Target, a Sel1 repeat family protein from Prevotellaceae: MKNLWRTFFGFSDNGADETFAQALERAKHLLEINNYEDACRVLKYAEKYGNAEGMYQYGWCCWRGTGVVEDAVKAVRLWQKAASMGYQPAIRRCESIKDFIASIQ

Starting binder, a nanobody (VHH): EVQLVESGGGVVQPGGSLRLSCVASRIISRLRNVAWYRQTPGNQRDWLATILSDGETYYADSVKGRFTVSRDNAKNTVYLQMNSLRPEDTALYYCRDLDYDYWGQGTLVTVSS

Co-folded model of the target and the binder:
């Protein structure tokens, strides 16, 4: 089974078609216009593709329950992983709620 | 811009109780994930409690068993019930919207005999 990703999600994990980074820019625009369902169809793969910005954005979707069922613990896990990869907005988010994060672990 | 208003602070004796309110304005159509903090002069804000949109609650060890956070979604309001108050609970109390990082102006609680 070859490139099931492209068939199912309208992008690929290579540079011949849409990359995840390109799909992420489209997903961020979808978030801006409150199209959370379509944005999350891309964002849910951010961790699989190792994309820290995408993990950060998907964390917000989980935290707010926009396009997915709300899940604060999953949001924190996504933010912590993005922060471990050096993504500054995630580092700042984790620091700003560090006591809450400690309380759920 | 600040869209949260705390109220219910005041002067109370040790062992007393107070109930604080955090009310959202029209810009925040619904409070969801909210935390309470307090601050004494010269110090950073200390986290006290969080209530999530699904009603789940979390507390700092220093206030567990004495403070209870709750919500009334119909009134778009979050409460902090403070029991068994001690002089060290004297502080300016803030609520914080954790979805958009809005803070209120604070309400002063003074615990003294």
């Amino acid at each position: 089974m070859k490139n099931l990703w492209r068939t199912f999600f309208g992008f690929s994990d290579n540079g011949a078609d849409e990359t995840f980074a390109q799909a992420l820019e489209r997903a961020k625009h979808l978030l801006e216009i409150n199209n959370y369902e379509d944005a999350c169809r891309v964002l849910k793969y951010a961790e699989k593709y190792g994309n820290a910005e995408g993990m950060y954005q998907y964390g917000w979707c989980c935290w707010r329950g926009t396009g997915v069922v709300e899940d604060a613990v999953k949001a924190v896990r996504l933010w912590q992983k993005a922060a471990s990869m050096g993504y500054q907005p995630a580092i700042r988010r984790c620091e700003s709620i560090k006591d809450f994060i400690a309380s759920i672990q | 811009e600040v869209q949260l208003v705390e109220s219910g602070g005041g002067v109370v004796q040790p062992g007393g109780s107070l109930r604080l309110s955090c009310v959202a304005s029209r810009i925040i159509s619904r409070l969801r994930n909210v935390a309470w903090y307090r601050q004494t002069p010269g110090n950073q804000r200390d986290w006290l409690a969080t209530i999530l949109s699904d009603g789940e609650t979390y507390y700092a060890d220093s206030v567990k068993g004495r403070f209870t956070v709750s919500r009334d979604n119909a009134k778009n309001t979050v409460y902090l019930q403070m029991n068994s108050l001690r002089p060290e609970d004297t502080a300016l109390y803030y609520c914080r919207d954790l979805d958009y990082d809005y803070w209120g102006q604070g309400t002063l609680v003074t615990v003294s005999s």

The site on the target comprises the helical residues Trp60, Trp63, Arg64, Ala72, Arg93, Ser96, Ile97, Asp99, Phe100, Ser103 and Ile104, plus Glu70 in a loop. All structures and binding outcomes here come from computed predictions, not measurements.

Numbering runs sequentially along each chain and follows no antibody scheme. Each mutant is made from, and compared with, the best design so far, called the incumbent. Substitutions are always in the binder.

## Mutant 1

Q: In CDR3, binder Tyr100 rests against target Arg64. What does Y100N do?

A: Predicted affinity decreases. Asn100 hardly reaches Arg64, and nearby binder Leu98 loses a backbone hydrogen bond to target Trp63. The aromatic ring probably offers the arginine a broad surface that a small amide cannot.

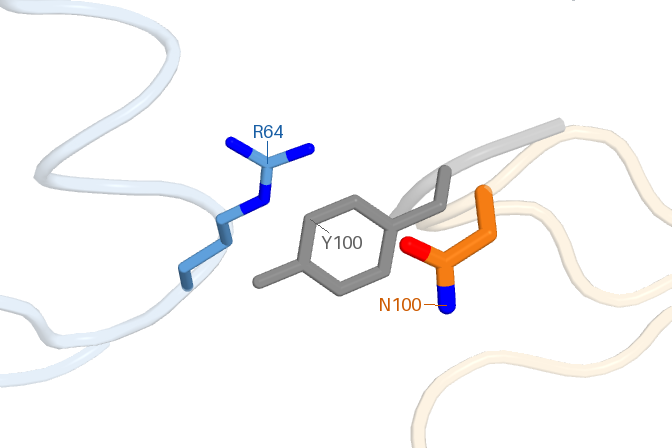
Y100N beside target Arg64, with the old side chain gray, the new one orange and the target blue. The close-ups each come from a single predicted structure, whose polar contacts are dashed; the description keeps to bonds found in a majority of the models.

## Mutant 2

Q: Binder Arg32, in CDR1, lies against target Arg64, hydrogen-bonds to its backbone and forms a salt bridge with target Glu70. How does R32N fare?

A: It is expected to be a weaker binder. Asn32 only grazes those two residues, and seems too short to replace the arginine's contacts in this design.

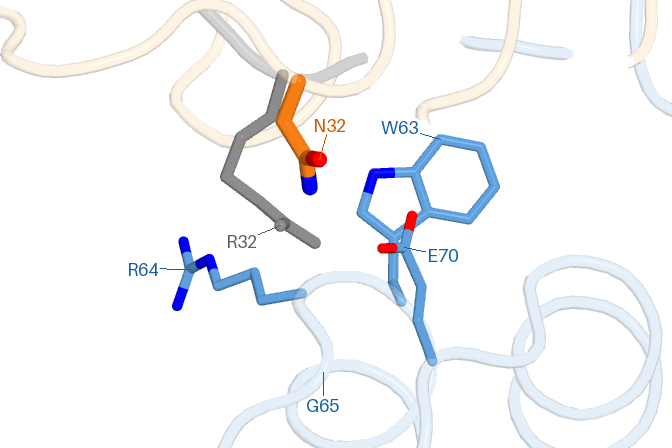
R32N with target Trp63, Arg64, Gly65 and Glu70.

## Mutant 3

Q: In CDR1, binder Asn33 touches target Trp63 and hydrogen-bonds to its backbone. What follows from N33H?

A: The modelled interface improves, and this mutant becomes the incumbent. His33 keeps both interactions and also meets target Glu70, so the ring may fill the space better. Elsewhere, binder Leu98 gains contact with target Ile97 and binder Asp99 gains a salt bridge with target Arg64, although binder Arg32 loses its bridge to Glu70.

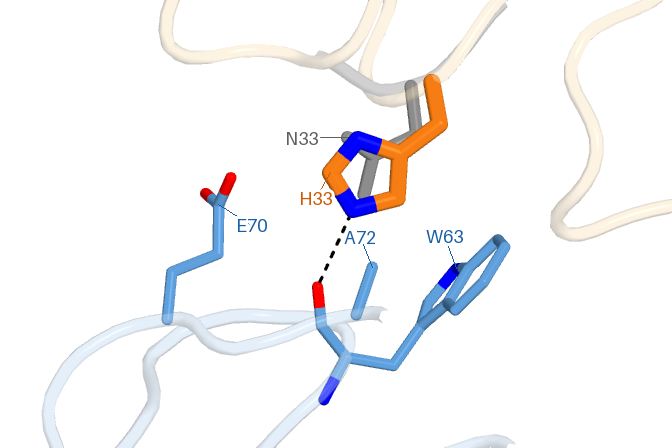
N33H with target Trp63, Glu70 and Ala72.

## Mutant 4

Q: Binder Asp54, in CDR2, sits near the like charge of target Glu70. Binder Leu98, in CDR3, nestles against target Trp63, Ile97 and Phe100, and its backbone hydrogen-bonds to target Arg93. What happens with D54S and L98V together?

A: Predicted affinity falls sharply. Ser54 makes no lasting contact, while Val98 keeps all three hydrophobic partners but loses the bond to Arg93. A shorter, beta-branched side chain may seat the loop differently, though the two substitutions cannot be separated here.

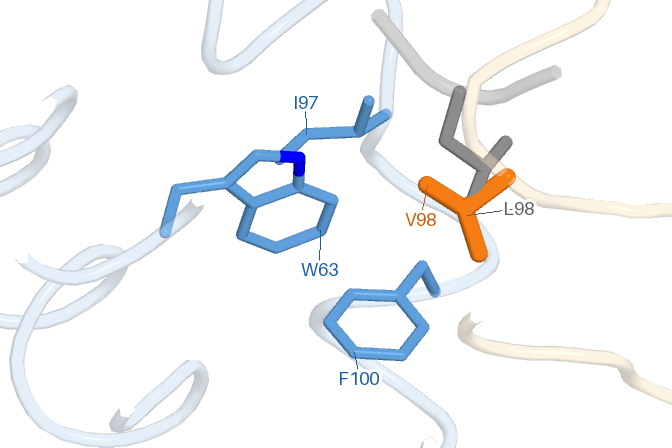
L98V with target Trp63, Ile97 and Phe100.

## Mutant 5

Q: Binder Arg32 still contacts target Arg64, and binder Leu98 has its three hydrophobic partners and its backbone bond. What is the effect of R32N with L98Q?

A: The modelled interface deteriorates greatly. Asn32 merely brushes target Trp63 and Arg64. Gln98 keeps the bond to target Arg93 but gives up the hydrophobic packing. R32N was already unfavorable alone, and both substitutions may contribute.

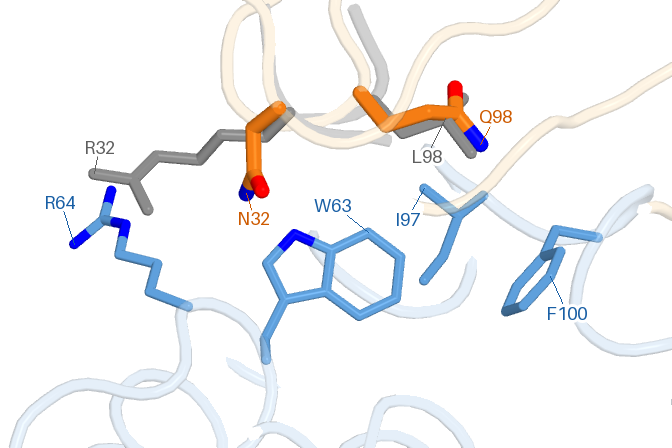
L98Q and R32N with target Trp63, Arg64, Ile97 and Phe100.

## Mutant 6

Q: In CDR2, binder Leu52 leans on target Phe100. How does L52K compare?

A: Predicted affinity falls. Lys52 still reaches Phe100, so the cost probably comes from putting a charged group beside a hydrophobic surface, where it is less well hydrated.

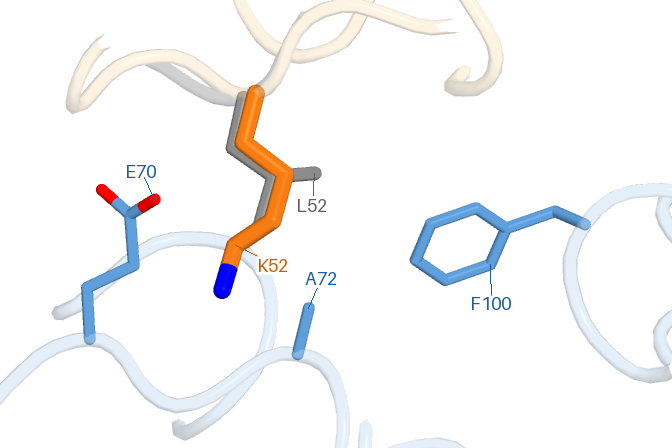
L52K with target Glu70, Ala72 and Phe100.

## Mutant 7

Q: Binder Ser29, in CDR1, has no stable target contact, and binder Asp54 lies close to target Glu70. What do S29L and D54N do together?

A: Predicted affinity rises, and both substitutions join N33H in the incumbent. Leu29 makes no stable contact either, and Asn54 only skims Glu70. Relief of repulsion between two carboxylates is a plausible reason, but neither substitution is tested alone. Binder Arg32 also lets go of target Arg64, losing a hydrogen bond and packing but separating two positive charges.

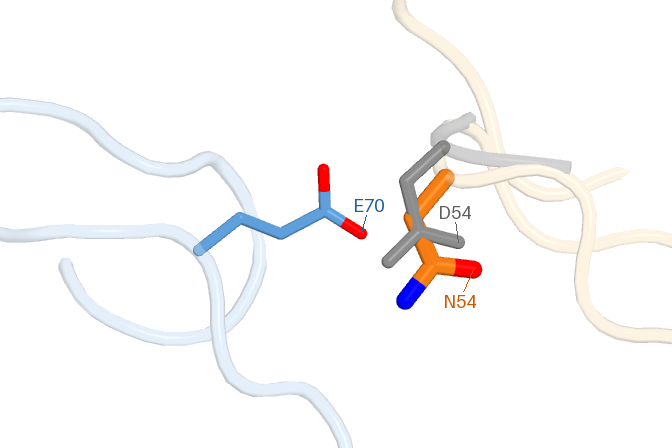
D54N with target Glu70.

## Mutant 8

Q: Binder Ser53, in CDR2, hydrogen-bonds to target Glu70. What comes of S53T?

A: Predicted affinity is essentially unchanged, and the incumbent stays. Thr53 has little contact with Glu70, which suggests that this hydrogen bond adds little.

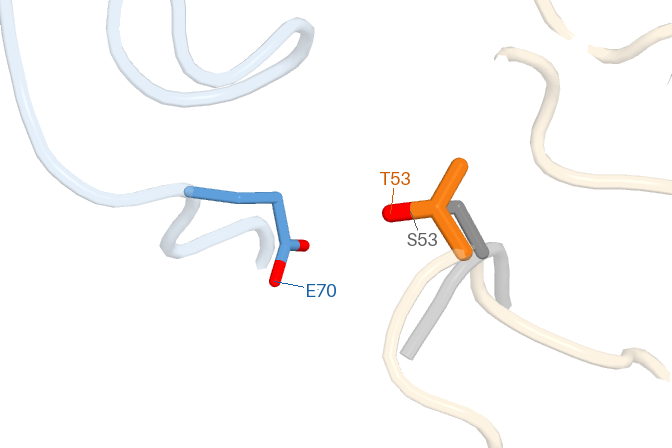
S53T with target Glu70.

## Mutant 9

Q: In CDR3, binder Asp99 touches target Trp60, hydrogen-bonds to target Trp63 and forms a salt bridge with target Arg64. How does D99S fare?

A: A weaker binder is expected. Ser99 trades those three interactions for a backbone hydrogen bond to Arg64. The carboxylate probably matters because it can both pair with the arginine and accept a bond from the tryptophan.

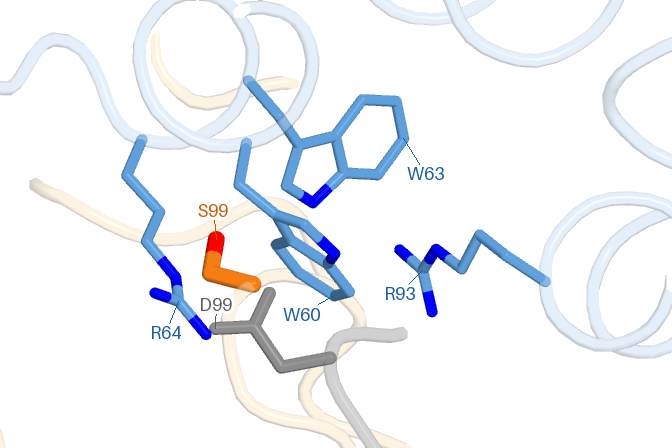
D99S with target Trp60, Trp63, Arg64 and Arg93.

## Mutant 10

Q: Binder His33 contacts target Trp63 and Glu70 and bonds to the Trp63 backbone. Binder Leu98 lies against target Trp63 and Ile97, with its backbone bonded to target Arg93. What results from H33L plus L98W?

A: Predicted affinity decreases steeply. Leu33 touches target Trp63 and Ala72, and Trp98 spreads over target Trp63, Ile97, Asp99 and Phe100, but both positions lose their hydrogen bonds. The bulky indole may disturb the fit despite its wider contact, although either substitution could be responsible.

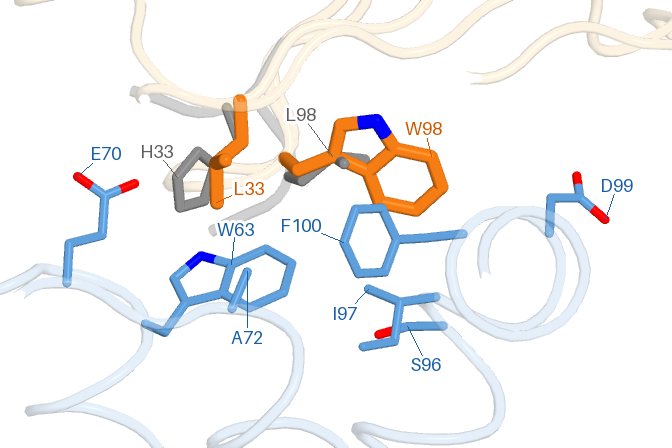
L98W and H33L with target Trp63, Glu70, Ala72, Ser96, Ile97, Asp99 and Phe100.

## Mutant 11

Q: In the binder's CDR2, Ser53 bonds to target Glu70, while Glu56 has no regular partner on the target. What happens with S53T and E56R?

A: The modelled interface is about as good as before, so neither is kept. Thr53 again scarcely meets Glu70, though binder Asn54 now bonds to it. Arg56 finds no partner, which probably explains why reversing the charge matters so little.

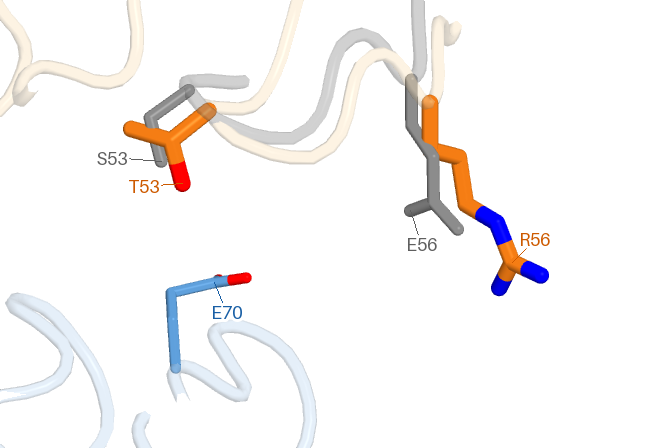
S53T and E56R with target Glu70.

## Mutant 12

Q: Binder Tyr58, in CDR2, lies across target Phe100 and Ile104. What does Y58N do?

A: Predicted affinity holds roughly level, and the incumbent remains. Asn58 makes only glancing contact with target Ser103 and Ile104. The ring's packing therefore appears dispensable, for reasons the contacts do not reveal.

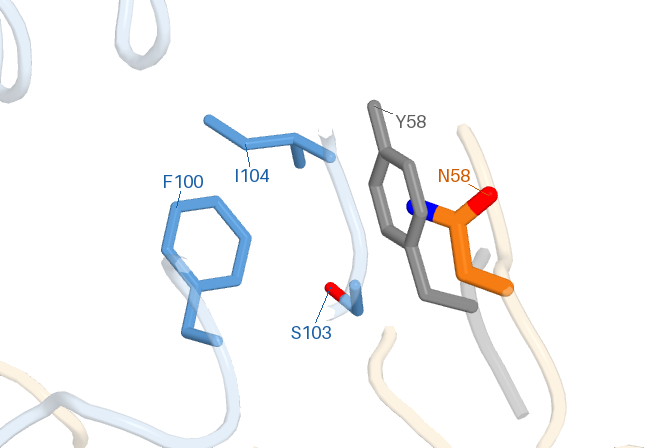
Y58N with target Phe100, Ser103 and Ile104.

## Mutant 13

Q: Binder Thr50, in CDR2, also touches target Phe100. How does T50L compare?

A: The modelled interface deteriorates. Leu50 still meets Phe100, but binder Leu98 loses contact with target Ile97. The larger side chain may crowd this spot and shift the neighboring packing.

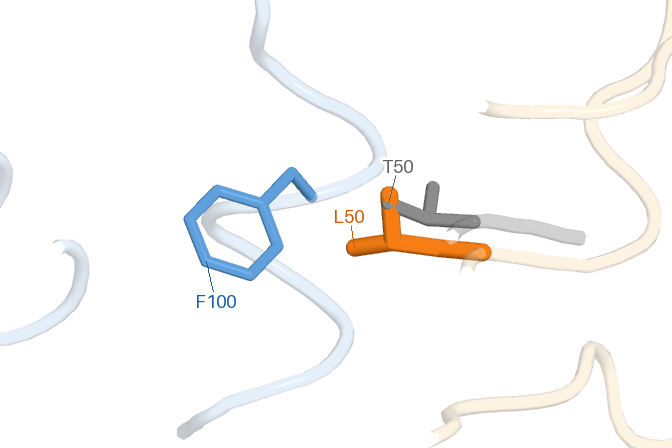
T50L with target Phe100.

## Mutant 14

Q: Binder Leu52 now contacts target Ala72 and Phe100, and binder Tyr58 contacts target Phe100 and Ile104. What follows from L52I with Y58L?

A: Predicted affinity hardly moves, and the pair is not carried forward. Both new side chains keep Phe100 and drop their other partner, while binder Leu98 loses target Ile97. Nonpolar cover for Phe100 may be enough here. The result also cautions against blaming the lost Ile97 contact alone for the effect of T50L.

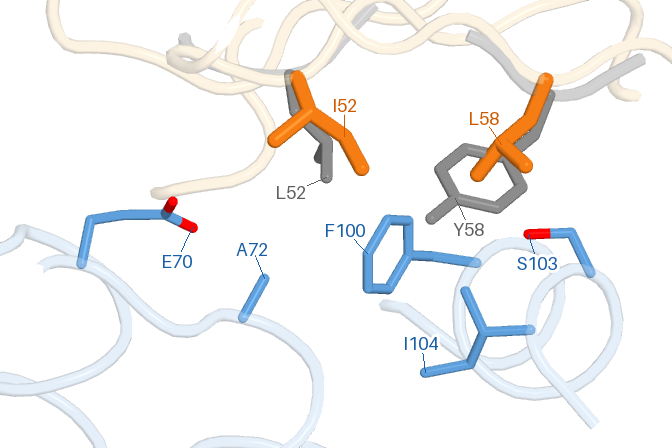
Y58L and L52I with target Glu70, Ala72, Phe100, Ser103 and Ile104.

## Mutant 15

Q: Binder Leu52 touches target Ala72 and Phe100, while binder Leu98 engages target Trp63, Ile97 and Arg93. What is the effect of L52Y with L98E?

A: This mutant is expected to be a far weaker binder. It cannot be placed reliably on the target, so its contacts are unknown. A carboxylate at the hydrophobic patch is a likely cost, and the larger tyrosine may add to it.

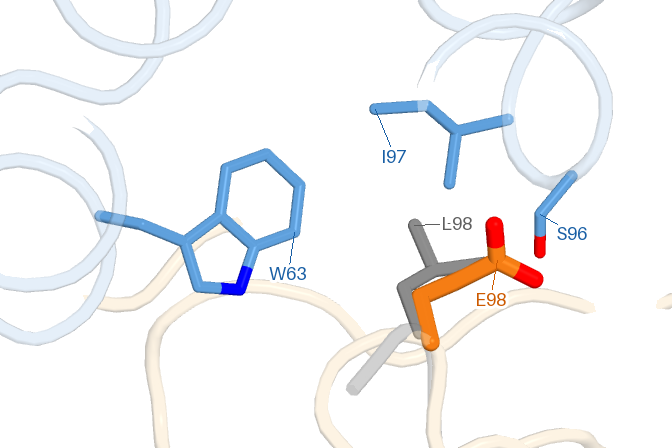
L98E, laid onto the earlier design's pose, with target Trp63, Ser96 and Ile97.

## Mutant 16

Q: Binder Leu98 meets target Trp63 and Ile97 with its side chain and target Arg93 with its backbone. What does L98Q do alone?

A: Predicted affinity falls sharply. Gln98 retains the backbone bond but loses both packing partners. This single substitution is enough for a large loss, most likely because a polar amide is a poor match for the hydrophobic patch.

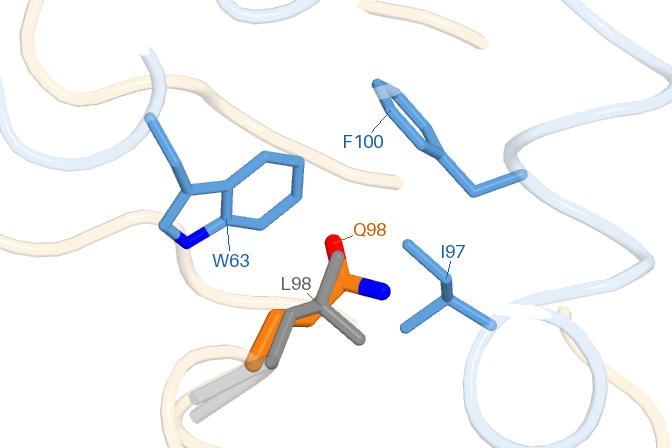
L98Q with target Trp63, Ile97 and Phe100.

## Mutant 17

Q: Binder Thr50 rests on target Phe100, and binder Asp99 engages target Trp60, Trp63 and Arg64. How do T50R and D99F fare together?

A: Predicted affinity decreases greatly, and no trustworthy model of the complex emerges. Crowding at position 50 and loss of the carboxylate at 99 would both fit the earlier single substitutions, but their shares cannot be assigned.

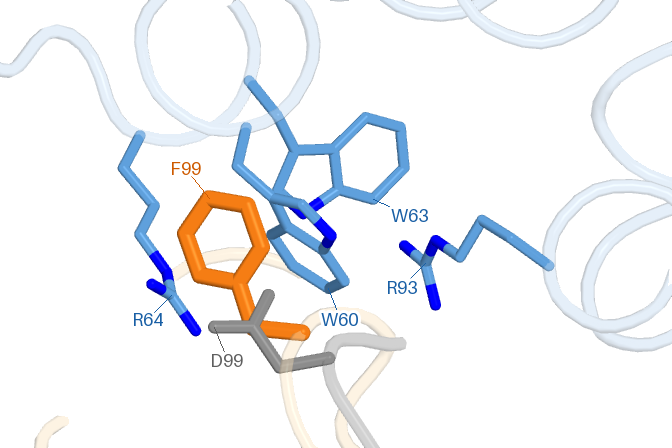
D99F, laid onto the earlier design's pose, with target Trp60, Trp63, Arg64 and Arg93.

## The final design

The best design carries S29L, N33H and D54N. Its interface is modelled with confidence, and it is expected to be a stronger binder than the starting nanobody.

Final sequence: EVQLVESGGGVVQPGGSLRLSCVASRIILRLRHVAWYRQTPGNQRDWLATILSNGETYYADSVKGRFTVSRDNAKNTVYLQMNSLRPEDTALYYCRDLDYDYWGQGTLVTVSS

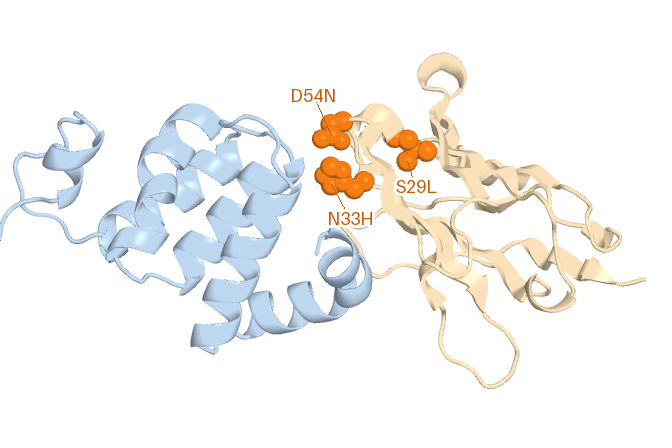
The whole final complex, with the target pale blue, the binder pale orange and the side chains that differ from the start as orange spheres.

## What this target wants

In the binder's CDR3, the predictions favor Leu98, the only residue tried there that combines packing against target Trp63 and Ile97 with a backbone bond to target Arg93. They also favor aspartate at binder position 99, facing target Trp60, Trp63 and Arg64, and tyrosine over asparagine at binder position 100.

In CDR1, they favor His33, which bonds to the backbone of target Trp63 and reaches target Glu70. Binder Arg32 outperforms asparagine in the starting model, although it has no steady contact in the final one.

In CDR2, they favor a small residue at 50 and an aliphatic one at 52, both against target Phe100. A neutral residue at 54, near target Glu70, may help, but that gain appears only alongside S29L. Binder positions 53, 56 and 58 tolerate the substitutions tried.

The predictions argue against a polar side chain at binder position 98, loss of the carboxylate at 99, lysine at 52 and extra bulk at 50. Shrinking or enlarging Leu98 also looks risky, though that evidence comes only from double mutants.